The starting design is a nanobody that rests its three binding loops on a largely helical surface of its target, a DUF6869 domain-containing protein from Maritimibacter. All structures are predicted, and each effect described comes from a model's assessment of the interface, not from measurement.

Target: MTDTIPRSIVADALGVGTDALPEGDLPTERFGQRFMMFLRDTFDDDLRAHPEDWTAAVASHLAEHNPALSLATLRATLAAAETPEDIAAVAGGPLSELIALHGADLLPDLETLSRTAPRFALALSAVAPDGGSPLLWARVQAMTGSVLIEDDQIPGPGGL

Starting nanobody: DVQLVESGGGLVQPGGSLRLSCVASGFTFRGFTMGWVRQAPGKGLEWVSDINYFGRTHYADSVKGRFAISRDNAKNTLYLQMNRLKPEDTAVYYCARHSGYFGEYIVDGELIAGQGTQVTVSS

Co-folded model of the target and the binder:
Amino acid sequence: MTDTIPRSIVADALGVGTDALPEGDLPTERFGQRFMMFLRDTFDDDLRAHPEDWTAAVASHLAEHNPALSLATLRATLAAAETPEDIAAVAGGPLSELIALHGADLLPDLETLSRTAPRFALALSAVAPDGGSPLLWARVQAMTGSVLIEDDQIPGPGGL
Amino acid sequence: DVQLVESGGGLVQPGGSLRLSCVASGFTFRGFTMGWVRQAPGKGLEWVSDINYFGRTHYADSVKGRFAISRDNAKNTLYLQMNRLKPEDTAVYYCARHSGYFGEYIVDGELIAGQGTQVTVSS
Repeated sequence: MTDTIPRSIVADALGVGTDALPEGDLPTERFGQRFMMFLRDTFDDDLRAHPEDWTAAVASHLAEHNPALSLATLRATLAAAETPEDIAAVAGGPLSELIALHGADLLPDLETLSRTAPRFALALSAVAPDGGSPLLWARVQAMTGSVLIEDDQIPGPGGL
Repeated sequence: DVQLVESGGGLVQPGGSLRLSCVASGFTFRGFTMGWVRQAPGKGLEWVSDINYFGRTHYADSVKGRFAISRDNAKNTLYLQMNRLKPEDTAVYYCARHSGYFGEYIVDGELIAGQGTQVTVSS
């Protein structure tokens, strides 16, 4: 279920027929690696086009229409992070988007991940309120502990 | 089906302002870099401005400081605020979506644009 993104969802996000895409569903691990490349390269850069642009469309589609799969893909994306800036890019972009759209429904999952997934907890501490209820954002902020970045390193991918 | 529908053009005096709108459908608008291009009479397409996933904006030198691109992702709408318009700004303005690409997940990549909206700056 959360190991792949259905081919039809990729097609819908991009506005193409499924016959324009390769056969098979898209592994979430592969998607996460590509989306992390996109986020890393575009977060603070003036690039006008990026080879992985398509990942943003897929991620935003999932955030709106399939929040459980969106959350799984963001965890796969965080697994590919290498720097605190990578975590900030996930937090400020797609994670903030998901929370604004479905944060209330996801609160139990977010609370669990904030205690069990160090990279995810760090990302939660860096989210940027943008839409949604002030109460929701206050609850998300309260989940974030004192997850500190030591020596410009991020937590290992285990547990996520 | 991907659709982009521009509006807001018209006739305006030099020094005036216009706000162009572009409503998008058939794809996930929020995830794409969106932009404006224009075509003056008898000329080729000229890139004007774009805005990326994170909201970062870029402008051609000819419009920098006078035009402001923005997006409203909740409404699937791209905007171009055009101030201090000059006769040189006279053109058909097109809303454009950047094509996405990566290996076999390439949306083959011509400029996807609407029908355009005419802007005429003249006394």

Numbering runs sequentially along each chain, not by an antibody scheme. In the binder's first loop, T28 and F32 lie against target A13, L14 and A57. In the second, Y53 and F54 cover a hydrophobic patch around target F38 and F43, while the third loop reaches target P51 and W54. Each variant is made from the parent sequence, the best design so far, and compared with it.

The first swap is I to G at position 106, where the isoleucine only grazes target A20. It is predicted to improve binding and enters the parent sequence. Glycine also just grazes A20, so the contacts do not explain the gain.

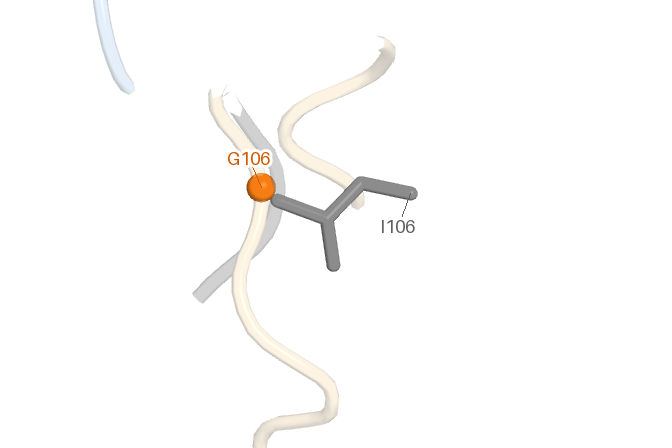
I to G at position 106, with the old side chain gray and the new orange; target residues, blue in close-ups, are too distant to appear here. Each close-up shows one of several predicted models, with close polar atoms joined by dashes; the text counts only contacts that most of the models share.

G to S at position 31 adds a side chain where glycine lies close to target D53, A56, A57 and S60. The calculation disfavors it. Serine packs against A56 and A57 and hydrogen-bonds to S60 and the A56 backbone, but binder T28 loses its hydrogen bonding to target A13. Even a small side chain may displace this loop.

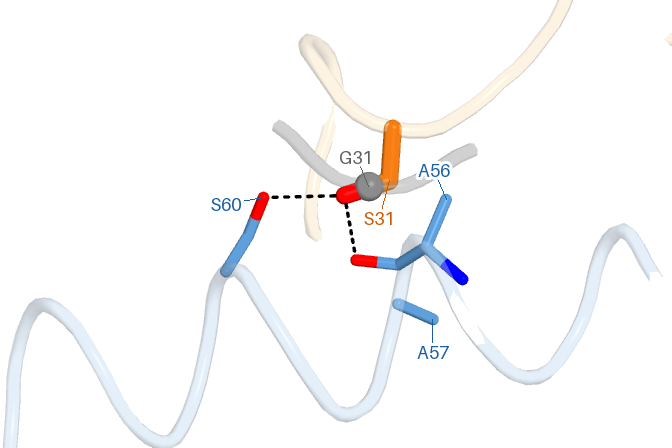
G to S at position 31, with target A56, A57 and S60.

The next variant combines H to S at position 58 with Y to L at position 105. The histidine touches target D46 and R48, and the tyrosine lies on target P22, L26 and W54. Predicted binding is essentially unchanged. Serine makes no lasting contact and leucine keeps only W54, suggesting that the lost contacts are dispensable here.

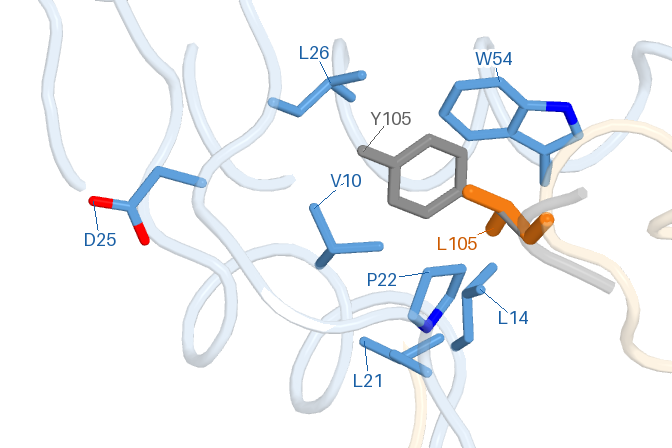
Y to L at position 105, with target P22, L26 and W54.

Y to G at position 101 and Y to E at position 105 remove two rings, one on target P51 and the other on target P22, L26 and W54. The pair is computed to be neutral. Neither new residue holds the target firmly, and binder E104 loses its salt bridges to target R30 and R34. Binder F102 gains contact with target L14 and L21, which may compensate.

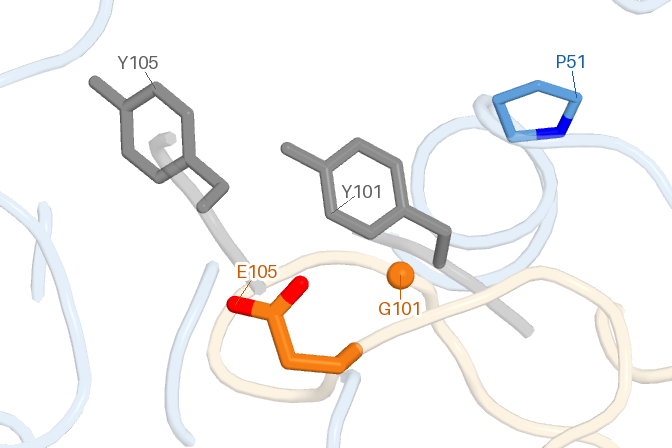
Y to G at position 101 and Y to E at position 105, with target P51 and the old binder overlaid on the new pose.

Y to I at position 53 comes with R to K at position 56. The tyrosine sits against target F38, A56 and P94 and hydrogen-bonds to E97, while the arginine bonds to the target's F43 backbone and pairs with D44. Together the swaps are expected to reduce affinity. Isoleucine retains only F38, and lysine turns to the backbone of target D44 and D45. The shorter, branched isoleucine probably fills the site poorly, though either swap could contribute.

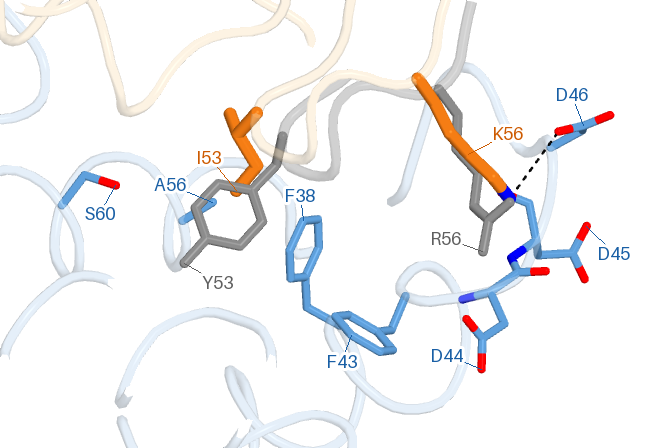
Y to I at position 53 and R to K at position 56, with target F38, F43, D44, D45 and A56.

Another variant joins G to H at position 26, at the fringe of target D12 and G15, to Y to L at position 53, again replacing the ring on target F38, A56 and P94. It is computed to be unfavorable. Histidine merely brushes G15, while leucine keeps F38 and A56 but misses P94 and E97. Hydrophobicity without the ring's reach may be insufficient.

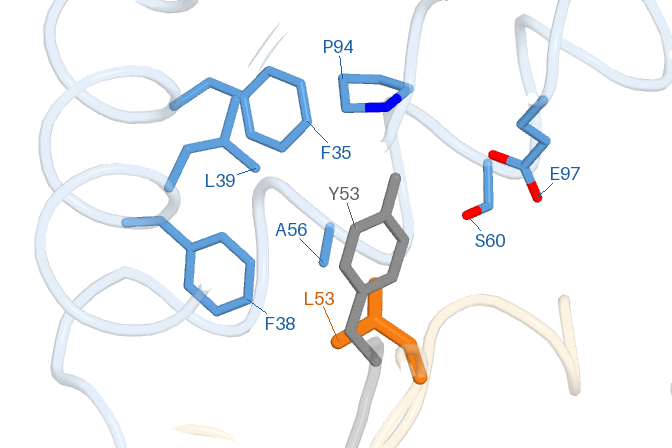
Y to L at position 53, with target F38, A56, P94 and E97.

Y to I at position 53 is next paired with Y to W at position 105, changing the tyrosines on the target's F38 and W54 patches respectively. This variant is predicted to impair binding. Tryptophan keeps target P22, L26 and W54 and adds D25, whereas isoleucine again holds only F38. The recurring loss points toward position 53 without isolating it.

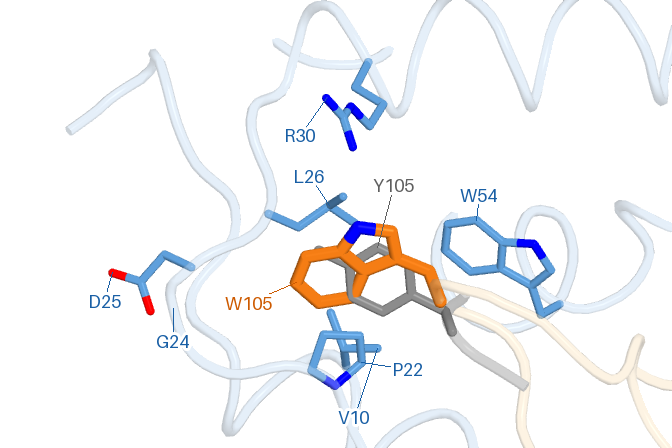
Y to W at position 105, with target P22, D25, L26 and W54.

Y to F at position 101 takes the hydroxyl off the ring that rests on target P51. The calculation is indifferent to it. Phenylalanine moves to target L14 and W54, apparently trading one nonpolar contact surface for a comparable one.

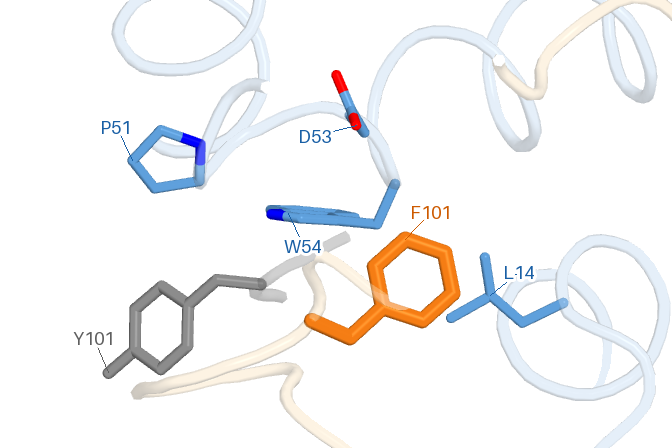
Y to F at position 101, with target L14, P51 and W54.

F to S at position 102 replaces a ring that leans on target W54. The swap is expected to enhance affinity and is carried forward. Serine scarcely reaches target P51, but the backbone of binder G100 now hydrogen-bonds to target D53, and binder F54 meets target G93. Removing bulk may let the loop settle more favorably.

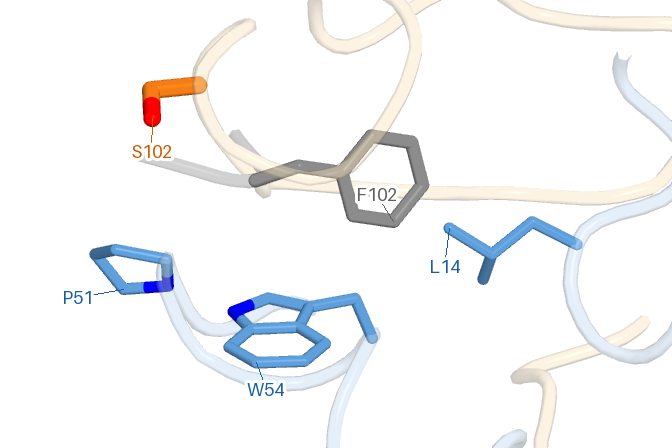
F to S at position 102, with target L14, P51 and W54.

D to E at position 50 and E to W at position 104 alter two salt-bridging residues, the first paired with target R48 and the second with target R30 and R34. The combination is expected to hurt greatly. The longer glutamate at 50 loses its bridge despite keeping the charge, and tryptophan lies on target L21, P22, L26 and W54 instead of pairing with arginines. Since the E104 bridges were lost earlier without net cost, the damage may come from position 50, the tryptophan's bulk, or both.

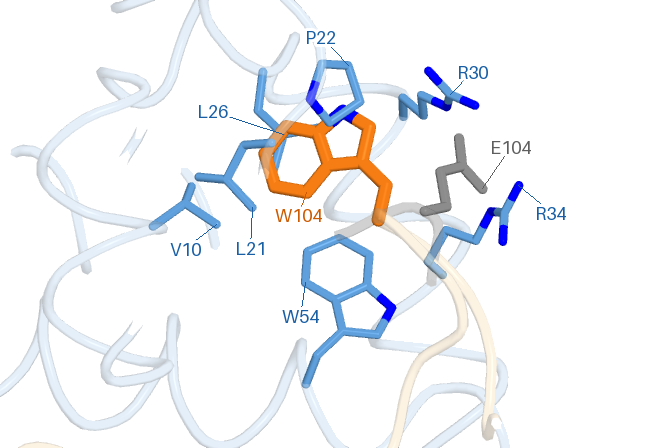
E to W at position 104, with target L21, P22, L26, R30, R34 and W54.

R to Y at position 30 replaces a binder arginine that touches target S60 and pairs with E97, while E to V at position 104 removes the partner of target R30 and R34. The calculation strongly disfavors this variant. Tyrosine lies against E97 and bonds to the backbone of target G93, and valine makes only glancing contact. Losing charge pairs in two loops at once is a plausible cause.

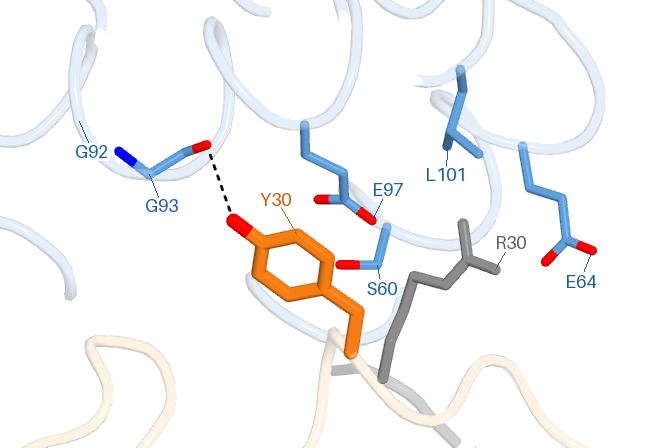
R to Y at position 30, with target S60, G93 and E97.

G to W at position 31, close to target A56, A57 and S60, is combined with R to K at position 56, the partner of target D44. The swaps are predicted to impair binding severely. The nanobody can no longer be placed reliably, so new contacts cannot be read. A clash from tryptophan would fit the earlier result with serine.

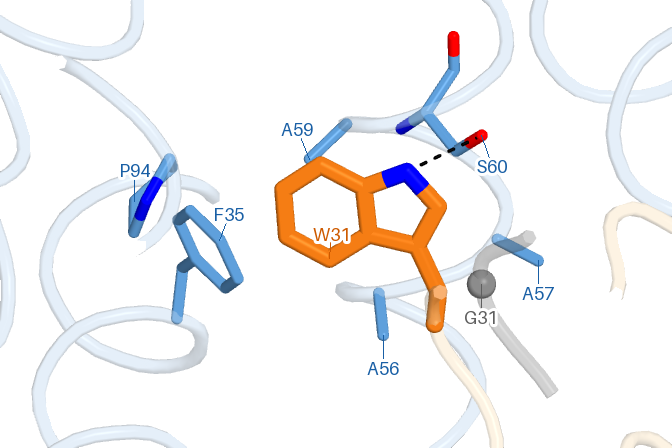
G to W at position 31, with target A56, A57 and S60.

Y to S at position 53 and H to S at position 58 strip away the rings that meet target F38, A56 and P94 on one side and D46 and R48 on the other. This is computed to be highly unfavorable, and no dependable arrangement emerges. Serine at 58 was tolerated in an earlier variant, so loss of the tyrosine is the likelier cause.

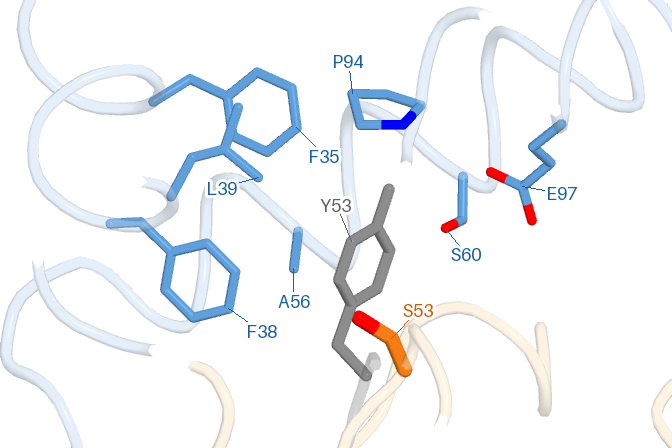
Y to S at position 53, with target F38, A56, P94 and E97.

F to W at position 32 enlarges the ring on target L14 and A57, and R to G at position 56 deletes the side chain that engages target F43 and D44. The pair is favored by the calculation, and both swaps join the parent sequence. Tryptophan keeps the same partners, and glycine only skims target D46. The first loop changes its hold: binder T28 leaves target A13 and bonds to E64, and binder G31 forms a backbone hydrogen bond with target A57. This reseating may explain the gain.

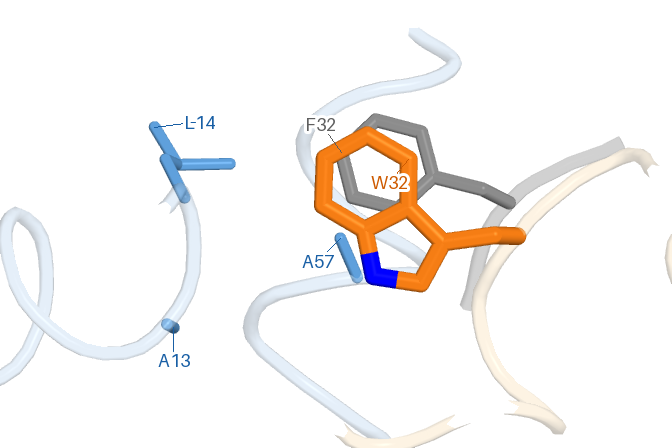
F to W at position 32, with target A13, L14 and A57.

F to L at position 54 changes the binder residue covering target L39, T42 and F43. It is expected neither to help nor to hurt. Leucine covers the same residues, so this patch seems not to require an aromatic ring.

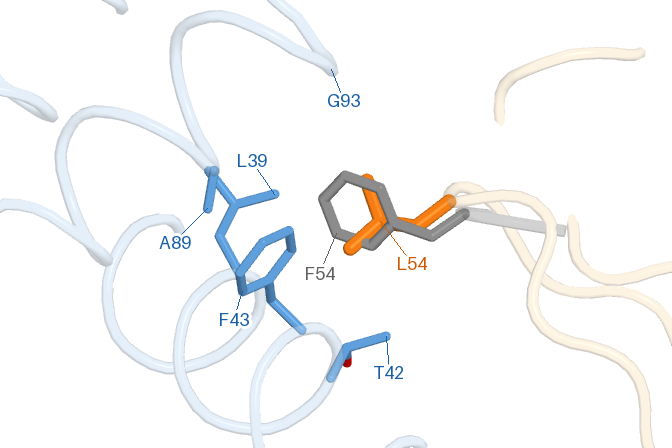
F to L at position 54, with target L39, T42 and F43.

W to F at position 32 returns the smaller ring to target L14 and A57 while keeping glycine at 56. The reversal is expected to reduce affinity. Phenylalanine has the same partners, but binder T28 returns to target A13, and the first loop's hydrogen bonds to target E64 and A57 disappear. This isolates a benefit of tryptophan, probably through how it positions the loop.

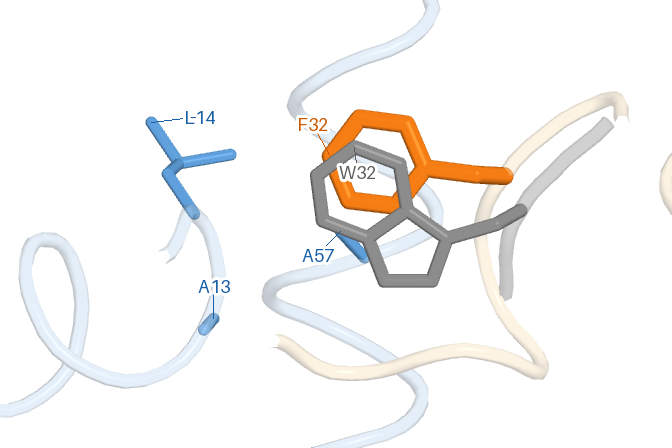
W to F at position 32, with target A13, L14 and A57.

F to Y at position 54 adds a hydroxyl to the ring on target L39, T42 and F43. Predicted binding stays about level. Tyrosine keeps those contacts and hydrogen-bonds to the backbone of target A89, perhaps only repaying the cost of taking its hydroxyl out of water.

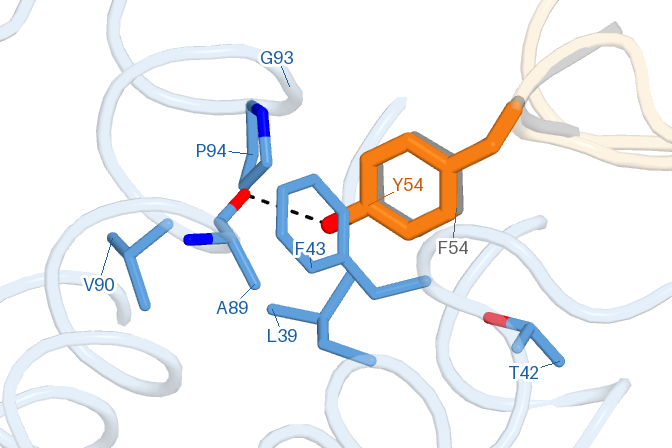
F to Y at position 54, with target L39, T42, F43 and A89.

The best design overall carries F to W at position 32, R to G at position 56, F to S at position 102 and I to G at position 106. The calculation favors it by a wide margin over the start, with moderate confidence in the modelled interface.

Final nanobody: DVQLVESGGGLVQPGGSLRLSCVASGFTFRGWTMGWVRQAPGKGLEWVSDINYFGGTHYADSVKGRFAISRDNAKNTLYLQMNRLKPEDTAVYYCARHSGYSGEYGVDGELIAGQGTQVTVSS

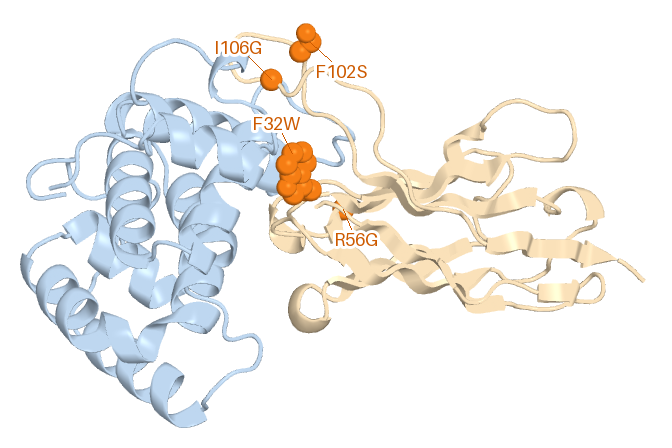
The final complex, with the target pale blue, the binder pale orange and the side chains that differ from the start as orange spheres.

Against this target, the predictions favor a binder with tyrosine at 53 on target F38, A56 and P94, beside a sizeable hydrophobic residue at 54, where F, L and Y serve about equally. In the first loop they favor tryptophan at 32 over target L14 and A57, and glycine at 31, which lets the backbone approach closely. They also support keeping binder R30, D50 and E104 opposite target E97, R48 and the R30/R34 pair respectively, although this evidence comes from combined swaps.

Small residues suit binder positions 102 and 106, glycine is acceptable at 56, and positions 58, 101 and 105 can tolerate change. The predictions argue against adding a side chain at 31, putting a smaller nonaromatic residue at 53, or disrupting the charge pairs of two loops together.